# Review of a minibinder against a stress-response A/B barrel protein

This site asks a binder to cover hydrophobic side chains on a helix and neighbouring strands while accommodating the lysines and aspartates that lie beside them. The target is a stress-response A/B barrel domain-containing protein from leotiomyceta, and the binder has 83 residues. All structures and effects on binding here are computed estimates, presumably reasonable but not measured.

Target sequence: MTTTGVMHLVLFKLKDSLTEEQVKEFCDDMLALKSLCVHHETREPYIINSSGGRDNSPEGAQGGFTHGFVVEFSNEEQRDYYVFKDPAHQAFVKKNSPRFDDVRVLDYTKSVY

Starting binder: GESAEQILDRLLGRIYEMVDEGASYDDFAALLAQAERELAENAGDPDKVTNLKYIIFVLQMVLRHLREDGYVNRRILRAIAFF

Backbone model:
Amino acid sequence: MTTTGVMHLVLFKLKDSLTEEQVKEFCDDMLALKSLCVHHETREPYIINSSGGRDNSPEGAQGGFTHGFVVEFSNEEQRDYYVFKDPAHQAFVKKNSPRFDDVRVLDYTKSVY
Amino acid sequence: GESAEQILDRLLGRIYEMVDEGASYDDFAALLAQAERELAENAGDPDKVTNLKYIIFVLQMVLRHLREDGYVNRRILRAIAFF
């Protein structure tokens, strides 16, 4: 087991016009990806962890972003498959993109500074 | 007519071409206006509405990047379209 996991951080700026139900649906969809995203050969889930929530920072430095999520992968290959190839992820993006005013992504390999 | 998938391929493909060509803010704004007209014209087709709203989101993000950062490239477009 490698200790060089890849962390995929995504900040979403959800539209003010969304209902509470639409926000919940987006959050549920995002968290469901852990079970829906499967490796194309083994058909097994490959996301190690996924978590997220609504911004509650007291500093006011969030730039209007409303939600943040962290997705953990074992390596860059699985992260690249998630981002560019995974059909469950692609369906998530297509369905939910109209709900966002902005998206920001920052990825890093653990312990690489 | 055009299918929902053909609309997506045409407009997303055009966005990629325009980024490669270094198209201006006004060029992307015109394409946004076109996508908004196509959305209105196709309001009765849920699959077309979904794809056109996605295109509109991508264009809005491209315009934001051009306004705030002064440029957009393939890497930025990829991050907008695939996250």
């Amino acid at each position: 087991m490698t200790t060089t996991g890849v962390m995929h951080l995504v900040l979403f700026k959800l539209k003010d016009s969304l209902t509470e139900e639409q926000v919940k649906e987006f959050c549920d969809d995002m968290l469901a990806l852990k079970s829906l995203c499967v490796h194309h050969e083994t058909r097994e889930p490959y996301i190690i962890n996924s978590s997220g929530g609504r911004d509650n920072s007291p500093e006011g430095a969030q730039g209007g972003f409303t939600h943040g999520f962290v997705v953990e992968f074992s390596n860059e290959e699985q992260r690249d498959y998630y981002v560019f190839k995974d059909p469950a992820h692609q369906a998530f993006v297509k369905k939910n993109s109209p709900r966002f005013d902005d998206v920001r992504v920052l990825d890093y390999t653990k312990s690489v500074y | 007519g055009e299918s929902a998938e053909q609309i997506l391929d045409r407009l997303l493909g055009r966005i990629y071409e325009m980024v490669d060509e270094g198209a201006s803010y006004d060029d992307f704004a015109a394409l946004l206006a076109q996508a908004e007209r196509e959305l209105a014209e196709n309001a009765g087709d849920p699959d077309k509405v979904t794809n056109l709203k996605y295109i509109i989101f991508v264009l809005q993000m491209v315009l934001r990047h051009l306004r705030e950062d002064g440029y957009v490239n393939r890497r930025i477009l990829r991050a907008i379209a695939f996250f």

At the start, binder helix 3 lays T50, N51, K53, Y54 and F57 along the target from V93 to F100, while M61 and R64 reach target D102. Binder F82, on helix 4, rests against target V83 and F84. The binder's terminal F83 sits among target F12, V93, F100 and V103, with backbone hydrogen bonds to target H8 and H89. Each candidate is made from the best binder so far, the incumbent, and its mutations are kept only if it ranks higher.

1. Here F57L lowers predicted binding. The binder's F57, on helix 3, lies against target S97 and F100, whereas the leucine candidate cannot be placed reliably on the target. Leucine is also hydrophobic, so the size or flat face of the ring probably matters.

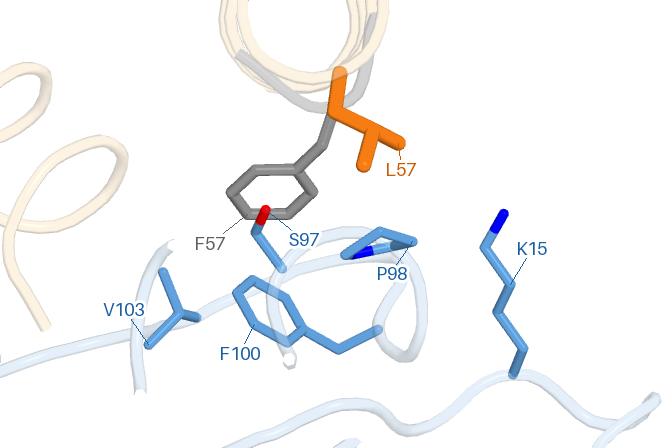
F57L near target S97, P98, F100 and V103, with the old side chain gray, the new one orange and target residues blue. Throughout, dashed lines are the polar contacts of just the one model drawn; the text counts only contacts that most of the models share.

2. The Q60K candidate versus the incumbent: they are predicted to bind about the same. Neither glutamine nor lysine at this helix 3 position keeps a lasting contact with the target, which may be why the added charge matters little.

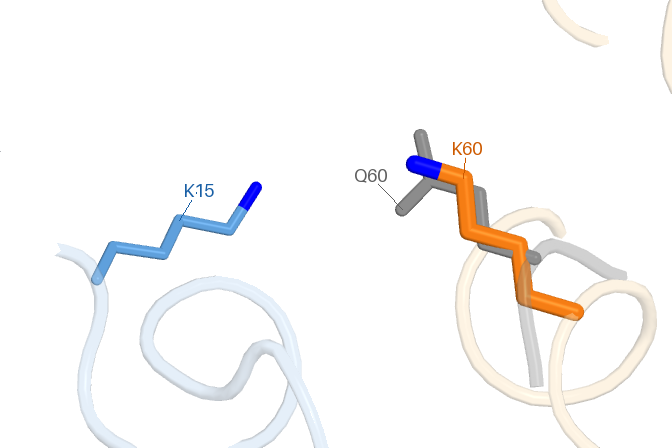
Q60K, shown with target K15.

3. Y54Q is evaluated next. This binder is predicted to bind more weakly than the incumbent. The tyrosine on helix 3 covers target V93, K94 and S97, and with glutamine the binding mode becomes uncertain. A flexible amide is probably a poor substitute for a ring against this target helix.

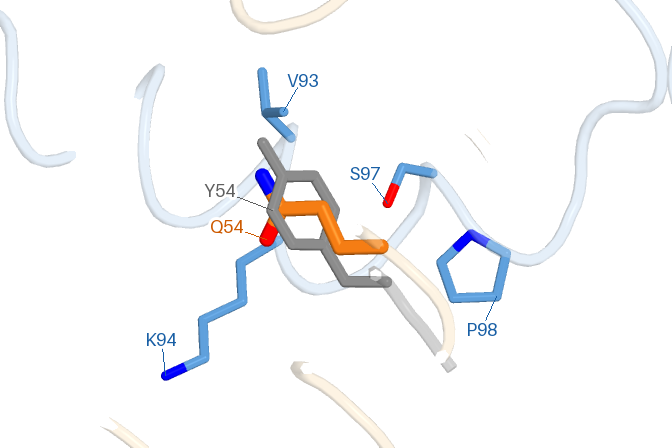
Y54Q beside target V93, K94, S97 and P98.

4. Here R64K raises predicted binding. The arginine on helix 3 forms a salt bridge with target D102 and a hydrogen bond to the backbone of target D101, but also lies near the positive target K13. Lysine keeps the salt bridge and loses both the hydrogen bond and the close approach to K13. Relief of repulsion plausibly outweighs the lost bond, and R64K is carried forward.

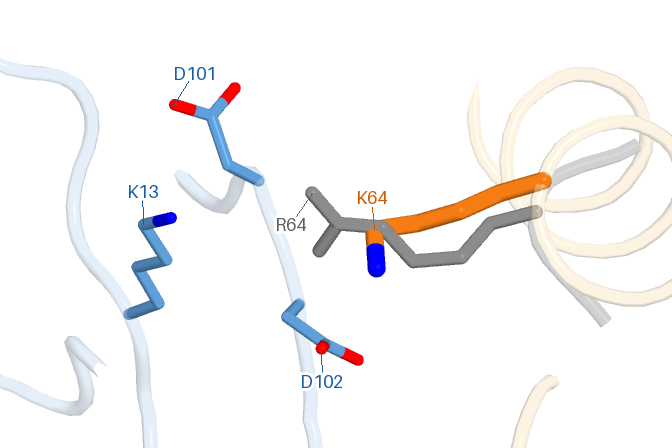
R64K with target K13, D101 and D102.

5. Set against the incumbent, the Y54F candidate has about the same predicted affinity. Both rings lie on target V93 and K94, suggesting that the tyrosine hydroxyl contributes little. The binder keeps Y54.

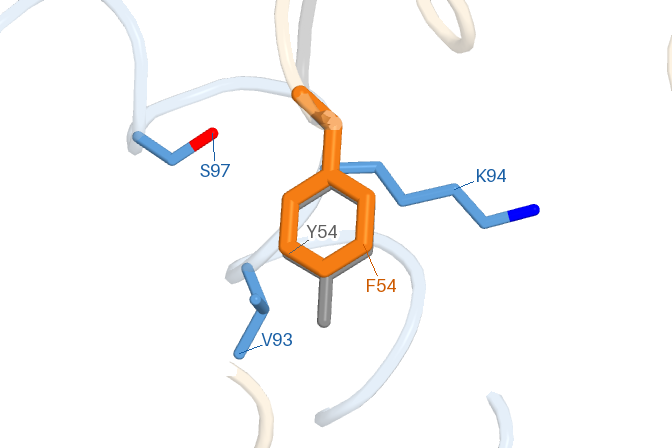
Y54F beside target V93, K94 and S97.

6. With K64H, the binder is expected to bind far more weakly than the incumbent. Lysine pairs with target D102, while the histidine candidate has no dependable bound arrangement. Histidine is shorter and mostly uncharged at neutral pH, so it probably cannot replace that salt bridge.

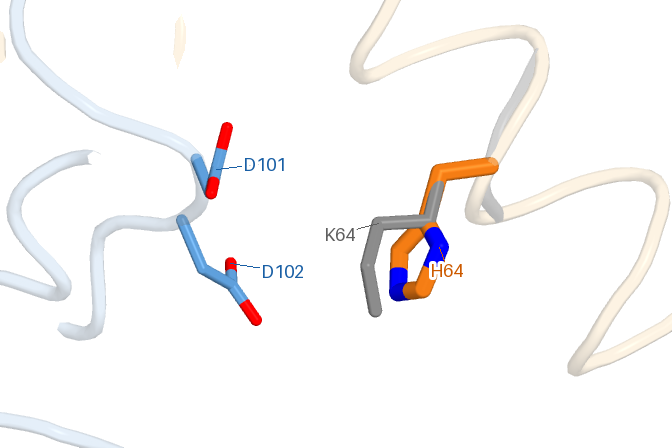
K64H laid onto the earlier design's pose, with target D101 and D102.

7. Here I80V strengthens modelled binding. The isoleucine on helix 4 has no stable target contact, but valine rests on target V103, in a strand, and binder M61 gains contact with target D101. The smaller side chain may let the binder settle more closely. This candidate becomes the incumbent.

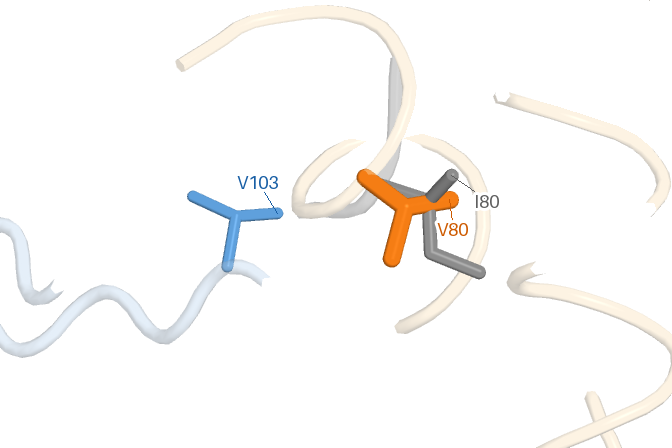
I80V and target V103.

8. The candidate with E5Q, Q6E, V80I and F82H versus the incumbent: predicted binding is about equal. On binder helix 1, position 5 loses a faint contact with target K94 and position 6 remains out of contact. Isoleucine at 80 only grazes target V103, while histidine at 82 meets target F84 as phenylalanine does. Another mutation may offset the return to isoleucine, but the effects cannot be separated, and none is kept.

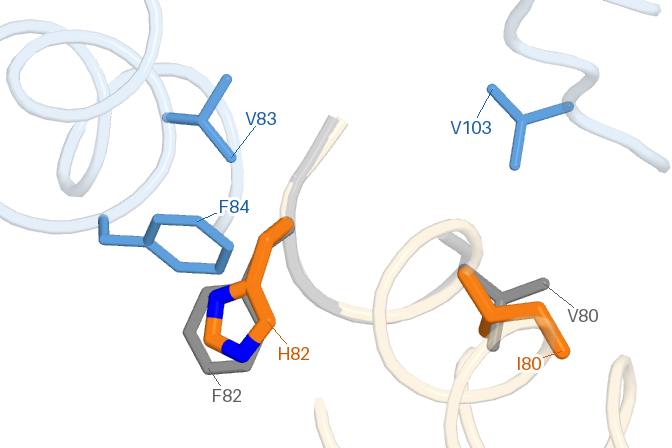
F82H and V80I with target V83, F84 and V103.

9. Evaluating N51F gives a binder predicted to be weaker than the incumbent. The asparagine on helix 3 only brushes target K94, and phenylalanine makes fuller contact with it. The contacts do not explain the loss.

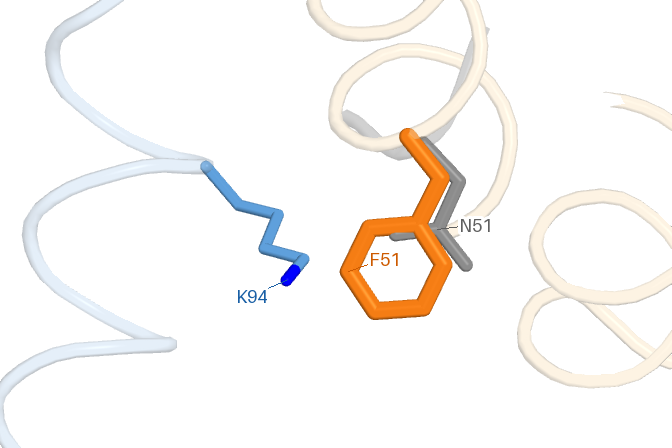
N51F next to target K94.

10. Here F83K sharply lowers predicted binding. The binder's terminal phenylalanine occupies the hydrophobic pocket of target F12, V93, F100 and V103, and with lysine no convincing complex emerges. The likely cost is stripping water from a charged group to place it among nonpolar side chains.

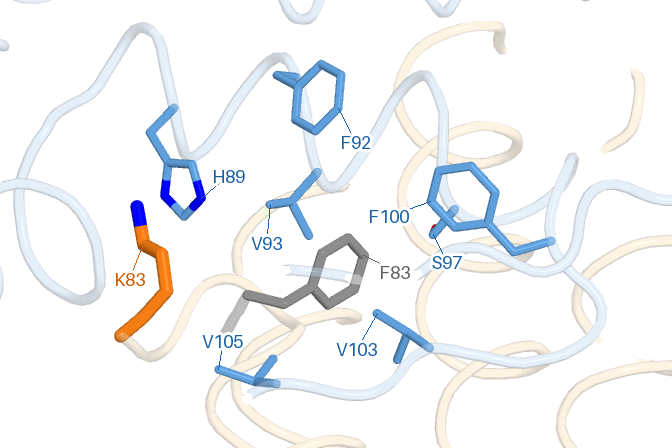
F83K overlaid on the earlier design's pose, with target H89, V93, F100 and V103.

11. Compared with the incumbent, the K64N candidate is predicted to bind far more weakly. Lysine lies against target D102 and pairs with its charge, whereas asparagine leaves the binder's placement unresolved. As with histidine, the inference is that this position needs reach and a positive charge.

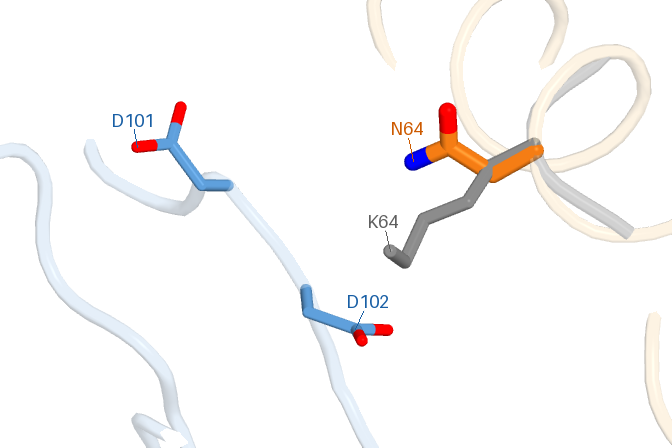
K64N superimposed on the earlier design's pose, with target D101 and D102.

12. T50Q, Y54H, R78V and F83M are evaluated together. This binder is predicted to bind more strongly than the incumbent. Binder Q50 keeps threonine's contact with target K94 and adds K95. Binder H54 stays on target K94, leaves V93 and donates or accepts a hydrogen bond at target S97. Binder V78 meets target F84, as arginine does. Binder M83 stays in the pocket and keeps the backbone bond to target H8, gaining target S97 but losing F12 and H89. Elsewhere, binder F82 exchanges its contact with target F84 for a backbone bond to target H89, and binder F57 and A79 reach target V103 and V105, respectively. All four mutations are carried forward, and none can be credited alone.

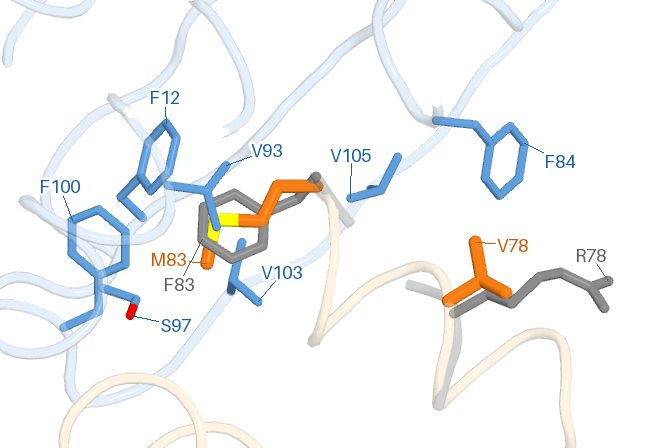
F83M and R78V with target F12, F84, V93, F100 and V103.

13. Here Q50I keeps predicted binding steady. Isoleucine retains glutamine's contact with target K94 but not K95. Binder F82 regains target F84, while binder F57 leaves target V103. Reaching K95 appears dispensable, though Q50 stays.

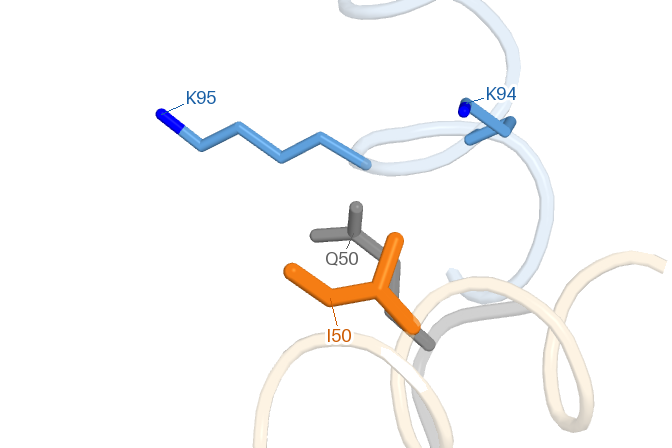
Q50I alongside target K94 and K95.

14. The candidate with K53R, V78I, A79K and A81S versus the incumbent: the candidate binds more weakly in the prediction. Binder positions 53 and 78 still meet target P98 and F84, respectively, and position 81 still skims target V93. Binder K79 keeps alanine's contact with target V105 and adds a hydrogen bond to its backbone, and binder F82 regains target F84. These contacts neither explain the loss nor single out a mutation.

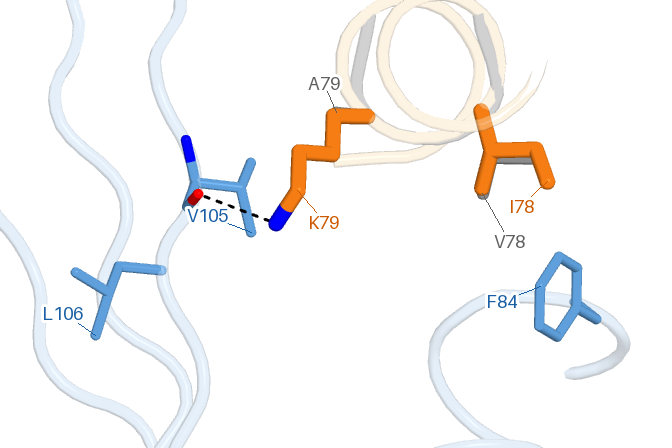
A79K and V78I with target F84, V105 and L106.

15. With K53A, the binder is expected to bind more weakly than the incumbent. Alanine on helix 3 still touches target P98, but packing is lost farther away, between binder M61, K64 and V80 and target D101, D102 and V103, respectively. The longer lysine may help set the angle at which the whole binder sits.

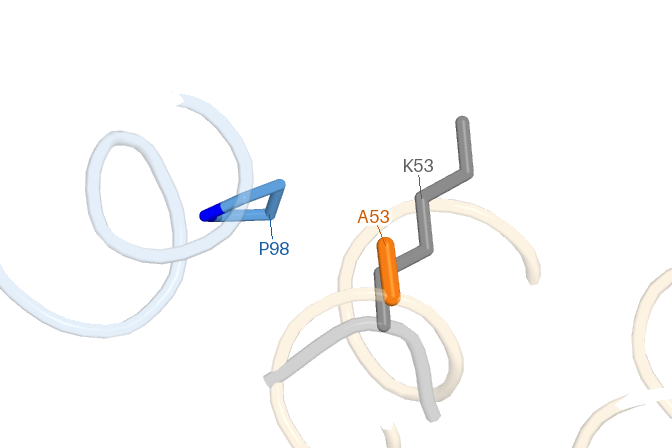
K53A and target P98.

16. Here Q50V leaves computed binding about level. Like isoleucine, valine keeps target K94 and gives up K95, while binder F82 returns to target F84. Position 50 seems tolerant of both polar and branched nonpolar side chains, and the incumbent stands.

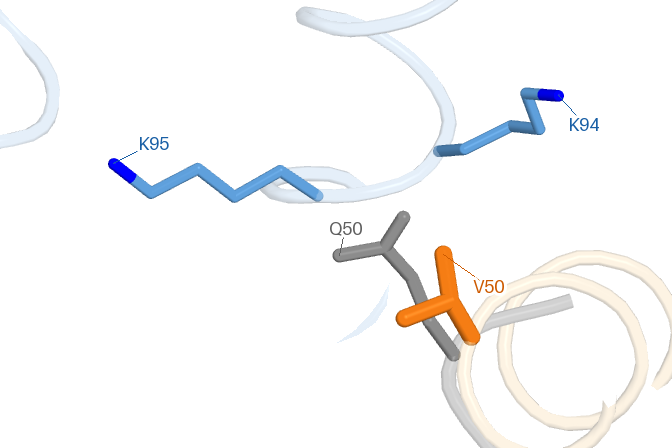
Q50V alongside target K94 and K95.

17. Against the incumbent, the candidate with H54Y, F57D, K64N and M83I is predicted to bind far more weakly. The original binder residues supply the hydrogen bond to target S97, the salt bridge to target D102 and cover for target F100 and V103. The candidate has no trustworthy docked position. K64N is already very costly alone, and F57D puts a charge at a hydrophobic contact, so both are plausible causes, but each mutation's share is unknown.

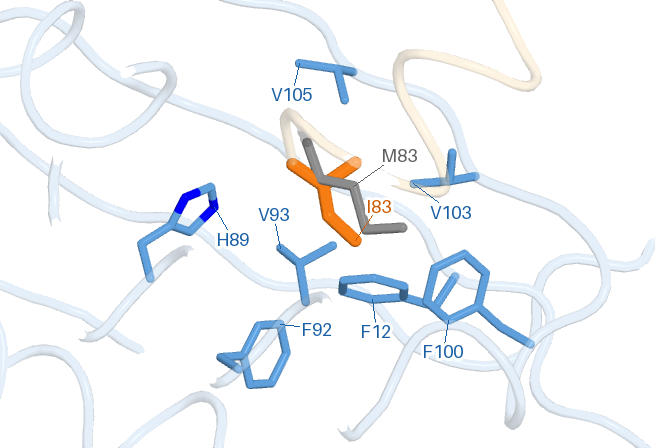
M83I among target F12, V93, F100 and V103.

18. V78D is evaluated. This binder is predicted to bind more strongly than the incumbent, and replaces it. Aspartate on helix 4 lies against target F84, as valine does. Binder F82 regains target F84, while binder F57 loses target V103 and binder M83 loses target S97. No salt bridge to the aspartate appears, and the contacts leave the gain unexplained.

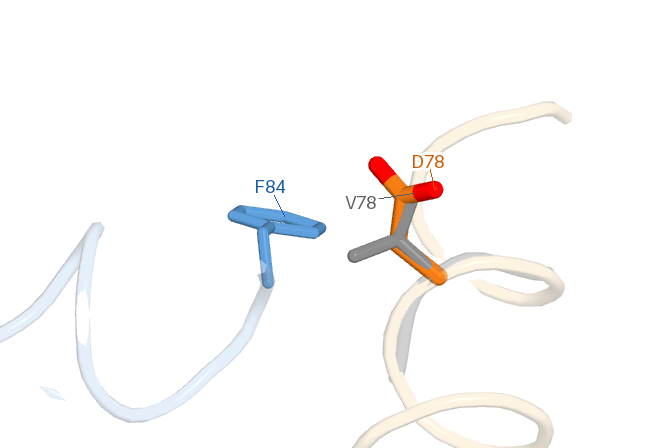
V78D beside target F84.

The best design overall is candidate 18, which differs from the start by T50Q, Y54H, R64K, R78D, I80V and F83M. Its predicted binding is far better than that of the starting binder, and its interface is modelled with confidence.

Final binder: GESAEQILDRLLGRIYEMVDEGASYDDFAALLAQAERELAENAGDPDKVQNLKHIIFVLQMVLKHLREDGYVNRRILDAVAFM

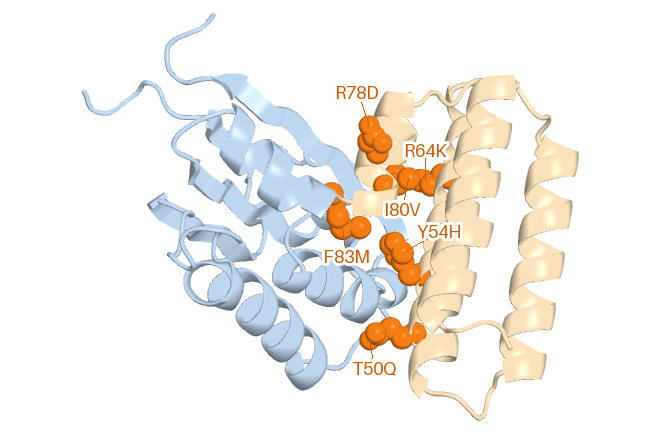
The whole final complex, with the target pale blue, the binder pale orange and side chains that differ from the start as orange spheres.

The predictions favor a hydrophobic centre, with binder F57 over target S97 and F100, and methionine or phenylalanine at binder position 83 against target V93, F100 and V103. Small nonpolar side chains, binder A79 and V80, meet the target strand at V105 and V103. Binder F82 covers target V83 and F84, and backbone hydrogen bonds tie the binder's end to target H8 and H89.

Around that centre, they favor a ring at binder position 54 against target K94, lysine at 53 over target P98, and lysine at 64 beside target D102. That lysine forms a salt bridge in earlier incumbents, although the final model shows only packing. Aspartate is preferred to valine at binder position 78, and position 50 accepts glutamine, isoleucine or valine. The changes most worth avoiding in the binder are lysine at 83 and a short, neutral residue at 64. Leucine at 57, glutamine at 54, alanine at 53 and phenylalanine at 51 also weaken predicted binding.